Nanobody variants against an HPr domain-containing protein

A methionine on a helix of the target, an HPr domain-containing protein from Leptotrichiaceae, sat among side chains from CDR1 and CDR3 of the starting nanobody. A second methionine and a leucine extended this hydrophobic patch, and polar and charged residues bordered it.

Target sequence: MKSIKLKIKNEQGLHARPSTKFVNFTENFNGDISVIANGERVDGKNIMGLMLLSLGLGDEFVVEANSITGNEKDEIDILSKLKNLVEVLKFNE

Starting nanobody (VHH) sequence: QVQLQESGGGLVQAGGSLRLSCTTSGRTSSIKVVSWFRQAPGEEREFVGAIKLRRGRIDYADSVKGRFTISRDNAKNTFYLQMNSLKTEDTAVYYCAALVRVNPTPSEYEIYWGQGTQVTVSS

Structure prediction before any mutation:
Amino acid sequence: MKSIKLKIKNEQGLHARPSTKFVNFTENFNGDISVIANGERVDGKNIMGLMLLSLGLGDEFVVEANSITGNEKDEIDILSKLKNLVEVLKFNE
Amino acid sequence: QVQLQESGGGLVQAGGSLRLSCTTSGRTSSIKVVSWFRQAPGEEREFVGAIKLRRGRIDYADSVKGRFTISRDNAKNTFYLQMNSLKTEDTAVYYCAALVRVNPTPSEYEIYWGQGTQVTVSS
């Protein structure tokens, strides 16, 4: 299992469109993706769960990737892609 | 255990309107988010809109913003999707879904789906 801490960089935060883009990366990951913020843990493959967190600009959250086969390269790869989406591309917003 | 039942689908001409209903039953107090999705033949299921129940915040997909409205009737445990200015590309099976908290410590959530209702928009 690998984890990364990310920060919201887009002005409108983790609303419906960013949550959809996030799930587009996570939905086919062979394992579990969890998102942790504000004392809540939600499924990172679940748009409604991501929206429930109500994360705004500057808010920090943790992503955990746990490959079902224990493949650390796959865990690092998905977290790297999510970091690029969230912090570099800012969900293209 | 939450059950969802959609209704209100049908055939409508482009430019017309339909109102879909989603009636929830069972442990409805544990529902945190209600959402509408749609799926056209040969396409992936698409997010349409959602309402977060605690504060009533509503989000829409860009393709429907300004034309579709989500509302609720707490007395009837019913959520509505008002669809105006319908286009042929709105043709799809529409699903409602509920995100339900099934365990508070640790927080665990499950998604319950309705069976869907067909909307067909003719030109």

Every structure and outcome here was computed, and none was measured in an assay. Residues are numbered sequentially along each chain, without an antibody numbering scheme. All replacements were in the binder, and each mutant was made from the best design so far and compared with it.

Combining p.Val33Thr in CDR1 with p.Asp59Tyr in CDR2 made the modelled interaction far weaker. Binder Val33 had rested against target Met48 and Leu52, and binder Asp59 against target Met51, but the mutant could not be placed reliably. A hydroxyl on the hydrophobic patch or the bulk of a new ring could have been responsible.

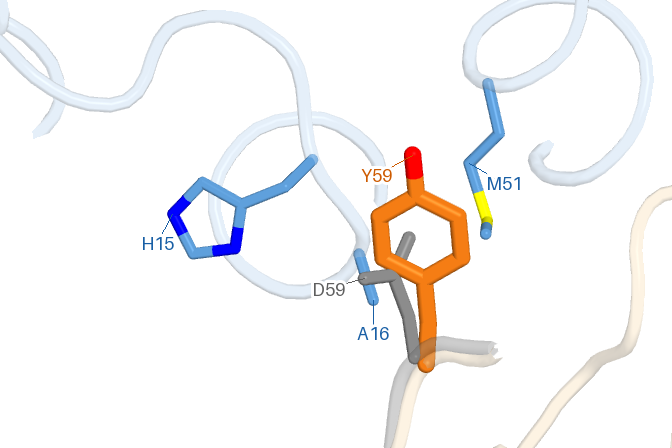
The p.Asp59Tyr replacement, laid onto the earlier design's pose, with the old side chain gray, the new one orange and target His15, Ala16 and Met51 blue. Throughout, dashed lines are the polar contacts of just the one model drawn; some don't hold up in repeat predictions, and the text doesn't count them.

In CDR3, p.Leu99Ile was predicted to diminish binding sharply. The leucine had lain against target Met48 and Leu52, and with isoleucine the binding arrangement became uncertain. The two are equal in size and both hydrophobic, so branching closer to the backbone probably spoiled the fit.

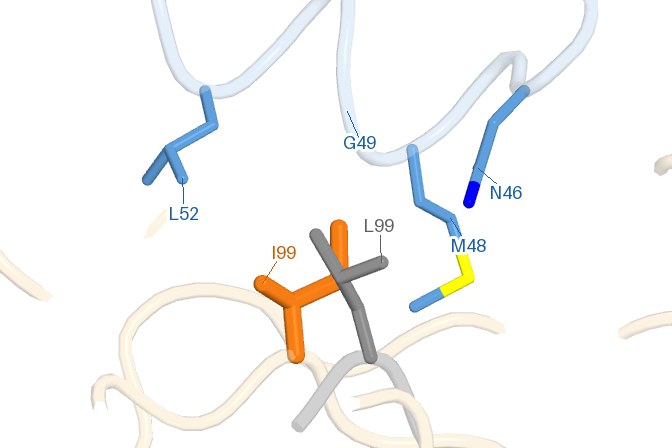
The p.Leu99Ile replacement beside target Asn46, Met48, Gly49 and Leu52.

The p.Val33Phe mutant was expected to be a much weaker binder. Valine's contacts with target Met48 and Leu52 gave way to a complex too uncertain to interpret. An aromatic ring may have needed more room than this CDR1 position offered.

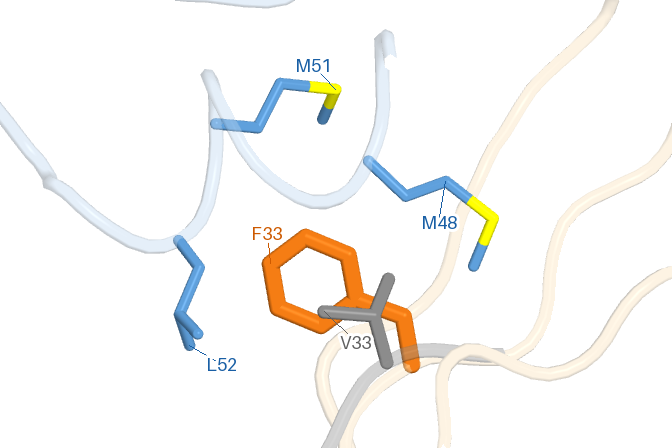
The p.Val33Phe replacement with target Met48, Met51 and Leu52.

With p.Val33Ile, predicted binding was reduced. Isoleucine kept valine's contacts with target Met48 and Leu52 and also reached Met51. Elsewhere, binder Lys32 settled against target Leu52, while binder Ala97 lost target Met48. Even one extra carbon seemed to disturb the neighbouring packing, so touching more of the target did not mean a better fit.

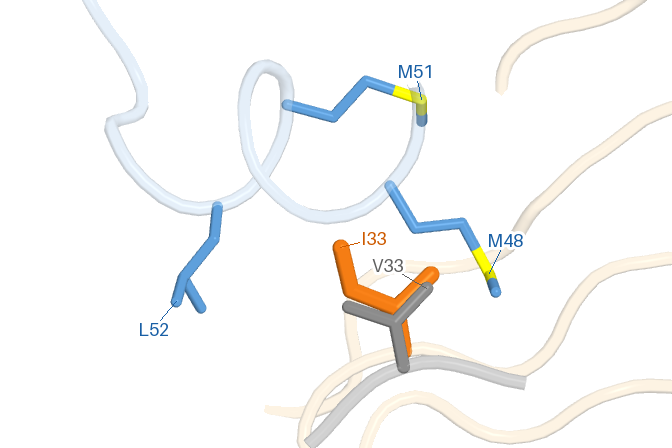
The p.Val33Ile replacement with target Met48, Met51 and Leu52.

The CDR1 replacement p.Lys32Phe greatly reduced predicted binding. Lysine had only grazed target Leu52, and the mutant had no dependable placement. So faint an original contact did not explain so large a loss.

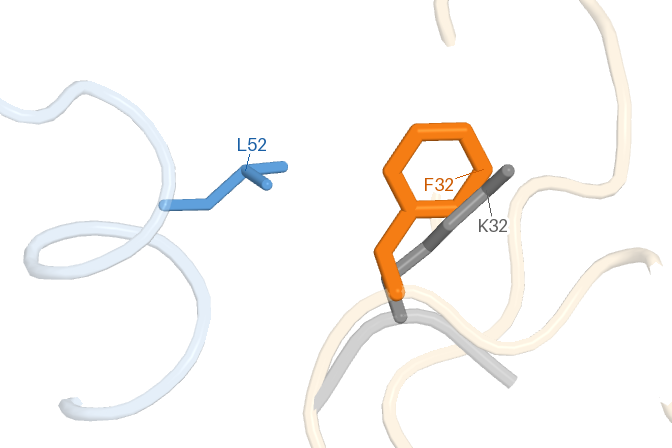
The p.Lys32Phe replacement near target Leu52.

In CDR3, p.Ile111Asp made the modelled interaction far stronger. Isoleucine had pressed against target Asn46 and Met48, whereas aspartate only brushed them, and binder Lys32 gained contact with target Leu52. A polar, acidic group may have suited the edge of the patch, beside the asparagine's amide, better than a branched hydrocarbon. This mutant replaced the start as the best design so far.

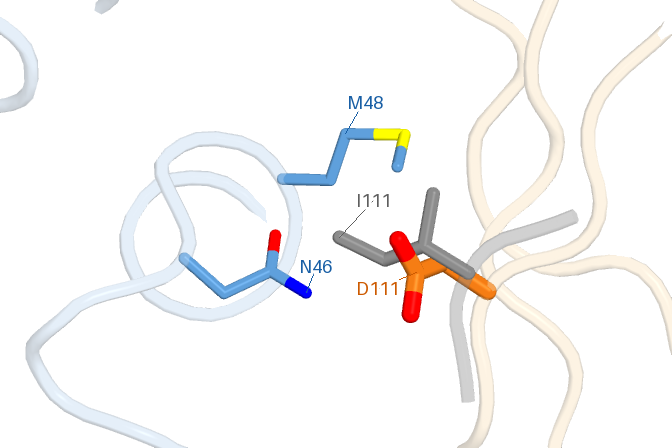
The p.Ile111Asp replacement beside target Asn46 and Met48.

Together, p.Ala98Arg and p.Tyr109Phe in CDR3 were predicted to diminish binding greatly. Binder position 98 hardly met target Met48 with either side chain. Phenylalanine at 109 still lay against target Val42 and Leu52 but lacked the hydroxyl that had hydrogen-bonded to target Glu40. The nanobody shifted, and its Ser107 also lost a hydrogen bond to that glutamate. Either the missing hydroxyl or the bulky arginine could have caused the disruption.

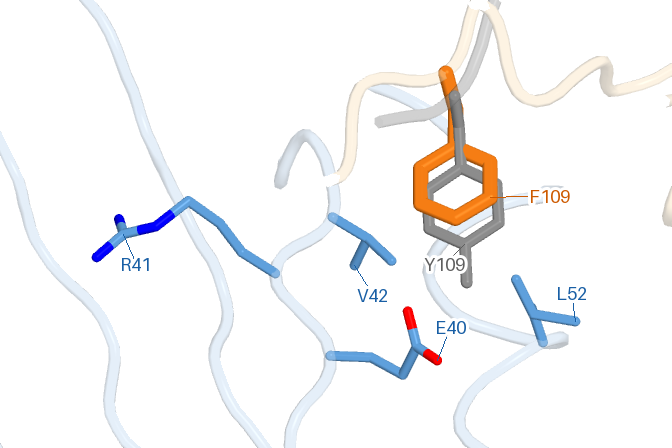
The p.Tyr109Phe replacement with target Glu40, Arg41, Val42 and Leu52.

After p.Lys32Glu in CDR1 and p.Arg55Asn in CDR2, predicted binding was essentially unchanged. Glutamate leaned on target Leu52 as lysine had, which suggested that this contact did not depend on charge. Neither residue at binder position 55 touched the target consistently. The pair was not carried forward.

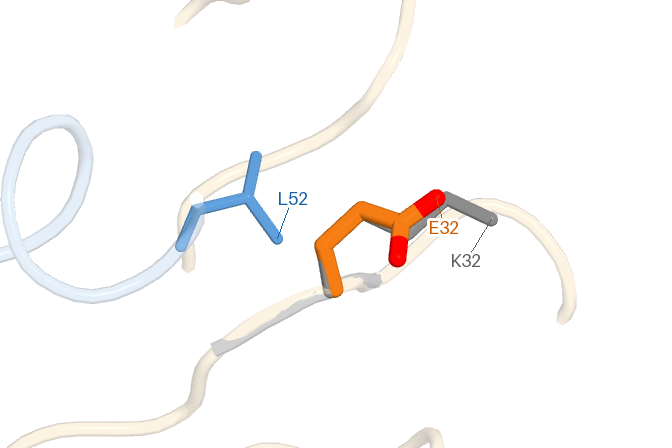
The p.Lys32Glu replacement near target Leu52.

The modelled interaction became much weaker with p.Asp59Phe in CDR2. Aspartate had sat against target Ala16 and Met51, and the ring met target His15 instead. Binder Lys52 gained packing and a backbone hydrogen bond with target Leu52, and binder Asp111 closed on target Met48. However, binder Lys32 lost target Leu52, and binder Phe47 lost target Ile47. Like the earlier tyrosine-containing pair, this suggested that a large ring fitted poorly here.

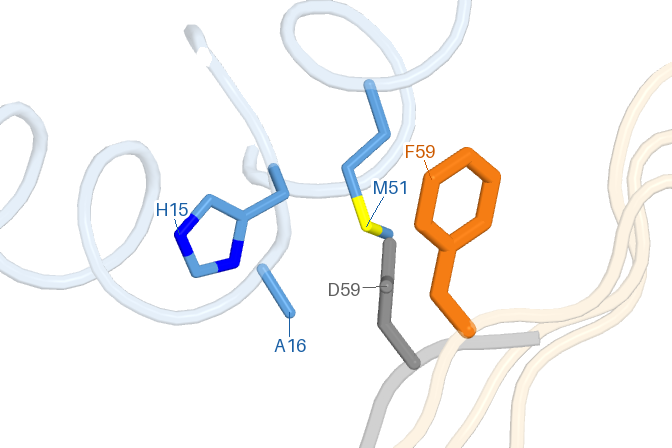
The p.Asp59Phe replacement with target His15, Ala16 and Met51.

A far weaker binder was expected from p.Leu99Val. Leucine had covered target Met48 and Leu52, while the valine mutant yielded no trustworthy complex. Valine and isoleucine both branch at the first side-chain carbon, so leucine's more distant branch was probably what matched this surface.

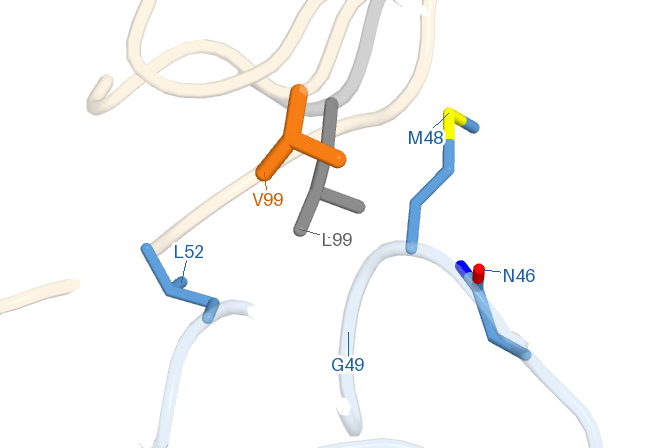
The p.Leu99Val replacement beside target Asn46, Met48, Gly49 and Leu52.

Pairing p.Ser29Phe in CDR1 with p.Glu110Pro in CDR3 reduced predicted binding severely. Neither original residue had a consistent target contact, and the mutant's placement was uncertain, so contacts offered no explanation. Proline might have distorted the loop, but its effect could not be separated from that of phenylalanine.

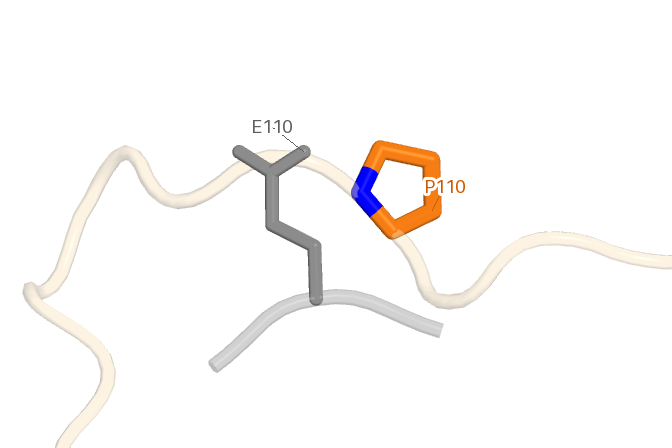
The p.Glu110Pro replacement, laid onto the earlier design's pose, with no target residue close enough to draw.

The CDR3 replacement p.Pro106Val was predicted to boost binding. Neither proline nor valine engaged the target steadily, but the adjacent binder Ser107 now nestled against target Glu40 and Arg41 and hydrogen-bonded to the latter's backbone. Releasing proline's backbone constraint may have let the loop settle against this strand. The mutant, carrying both Val106 and Asp111, became the best design so far.

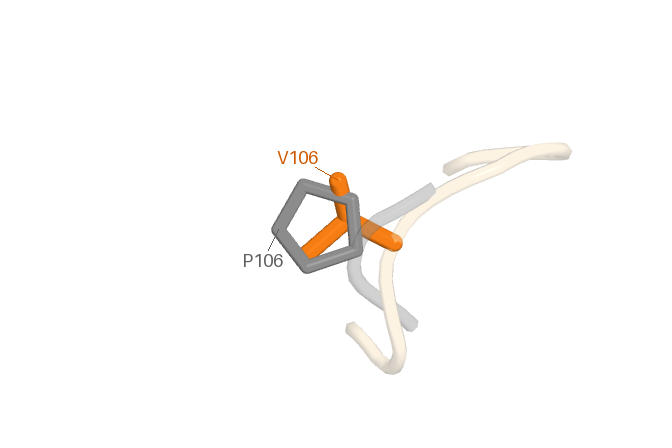
The p.Pro106Val replacement, with no target residue near enough to be shown.

With p.Ser107Asp, the modelled interaction got far weaker. Aspartate still touched target Glu40 but lost serine's hydrogen bond to it, along with the contacts to target Arg41. Binder Lys32 also parted from target Leu52. The likely cause was that a hydrogen-bond donor had become a negative charge close to another negative charge.

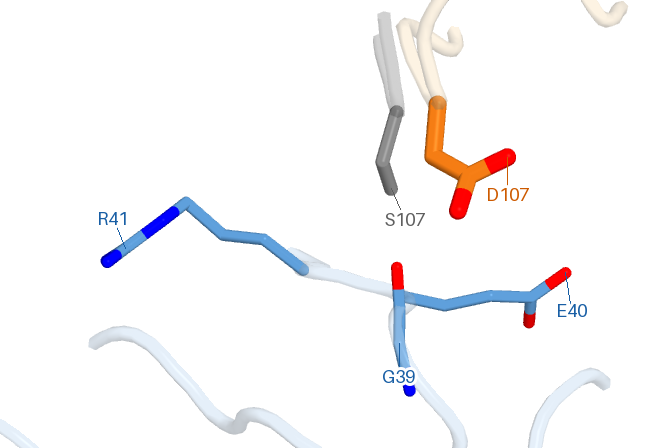
The p.Ser107Asp replacement beside target Gly39, Glu40 and Arg41.

Also in CDR3, p.Arg101Lys left predicted binding about the same. Arginine had formed a salt bridge with target Glu40, which lysine scarcely reached. The bridge apparently added little, at least while a positive charge stayed nearby. Arginine was retained.

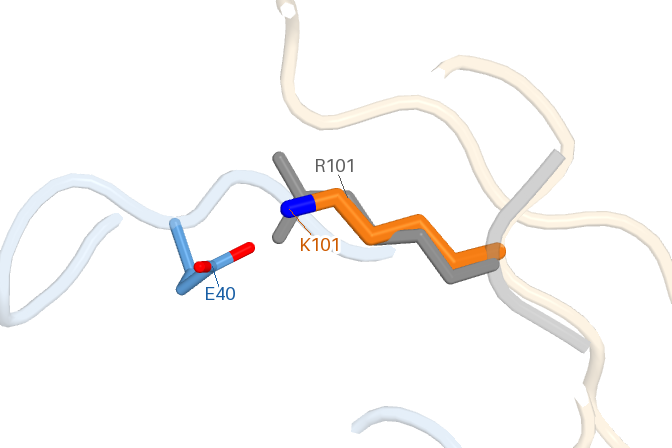
The p.Arg101Lys replacement near target Glu40.

The CDR2 pair p.Lys52Val and p.Arg55Asn improved predicted binding. Binder Lys52 had hydrogen-bonded to target Ser54 and the backbone of target Met51, whereas valine lay against target Met51 and Leu52. Binder Asn55 made a hydrogen bond to target Ser54, where the arginine had lacked a steady partner. Further hydrogen bonds joined binder Arg54 to target Ser54 and binder Asp111 to target Asn46. Binder Phe37 met target Ile47, and binder Lys32 lost target Leu52.

Valine plausibly covered more of the hydrophobic patch while its neighbours took over bonding to the serine. The asparagine had appeared earlier in a neutral pair, but neither replacement was tested alone, so neither could take sole credit. Both were carried forward.

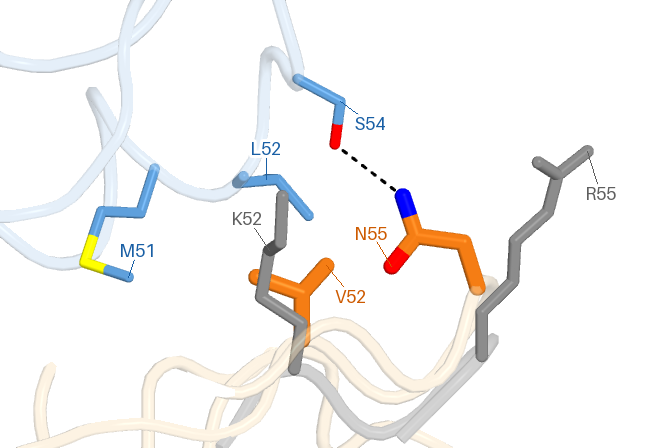
The p.Lys52Val and p.Arg55Asn replacements with target Met51, Leu52 and Ser54.

A mutant with p.Arg57Thr in CDR2 and p.Asp111Glu in CDR3 was expected to bind about as well as the best design so far. Threonine gave up arginine's contact with target His15 and its hydrogen bond to the backbone of target Gln12. Glutamate kept aspartate's hydrogen bond to target Asn46 and its contact with target Met48, and added packing against Asn46. Both replacements may have been tolerated, or their effects may have cancelled. Neither was kept.

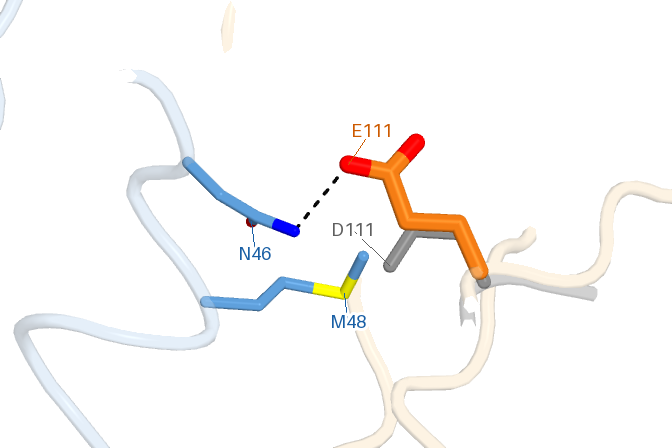
The p.Asp111Glu replacement beside target Asn46 and Met48.

The best design overall carried p.Lys52Val, p.Arg55Asn, p.Pro106Val and p.Ile111Asp. Its interface was modelled with confidence, and it was expected to be a far stronger binder than the start.

Final sequence: QVQLQESGGGLVQAGGSLRLSCTTSGRTSSIKVVSWFRQAPGEEREFVGAIVLRNGRIDYADSVKGRFTISRDNAKNTFYLQMNSLKTEDTAVYYCAALVRVNPTVSEYEDYWGQGTQVTVSS

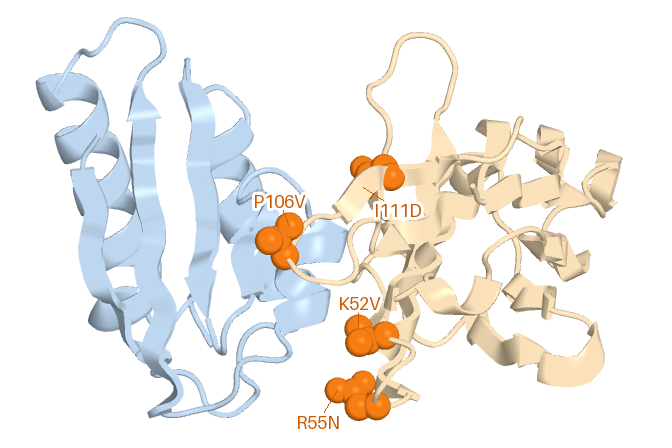
The whole final complex, with the target pale blue, the binder pale orange and the side chains that differ from the start as orange spheres.

The predictions favored closely fitted hydrophobic side chains over target Met48, Met51 and Leu52. In the binder this meant valine at 33, leucine at 99, and valine at 52 paired with an asparagine at 55 that bonded to target Ser54. Binder framework residues Phe37 and Phe47 extended the cover to target Ile47. Around the patch, the preferred binder residues were polar: an acidic side chain at 111 beside target Asn46, aspartate at 59 by target His15 and Ala16, and the hydroxyls of Ser107 and Tyr109 facing target Glu40. Valine was preferred to proline at binder position 106, next to that serine.

The predictions argued against larger side chains at binder position 33, isoleucine or valine at 99, phenylalanine at 32 or 59, and a negative charge at 107. Threonine at 33 with tyrosine at 59, arginine at 98 with phenylalanine at 109, and phenylalanine at 29 with proline at 110 were also strongly disfavored, though each was tested only as a pair.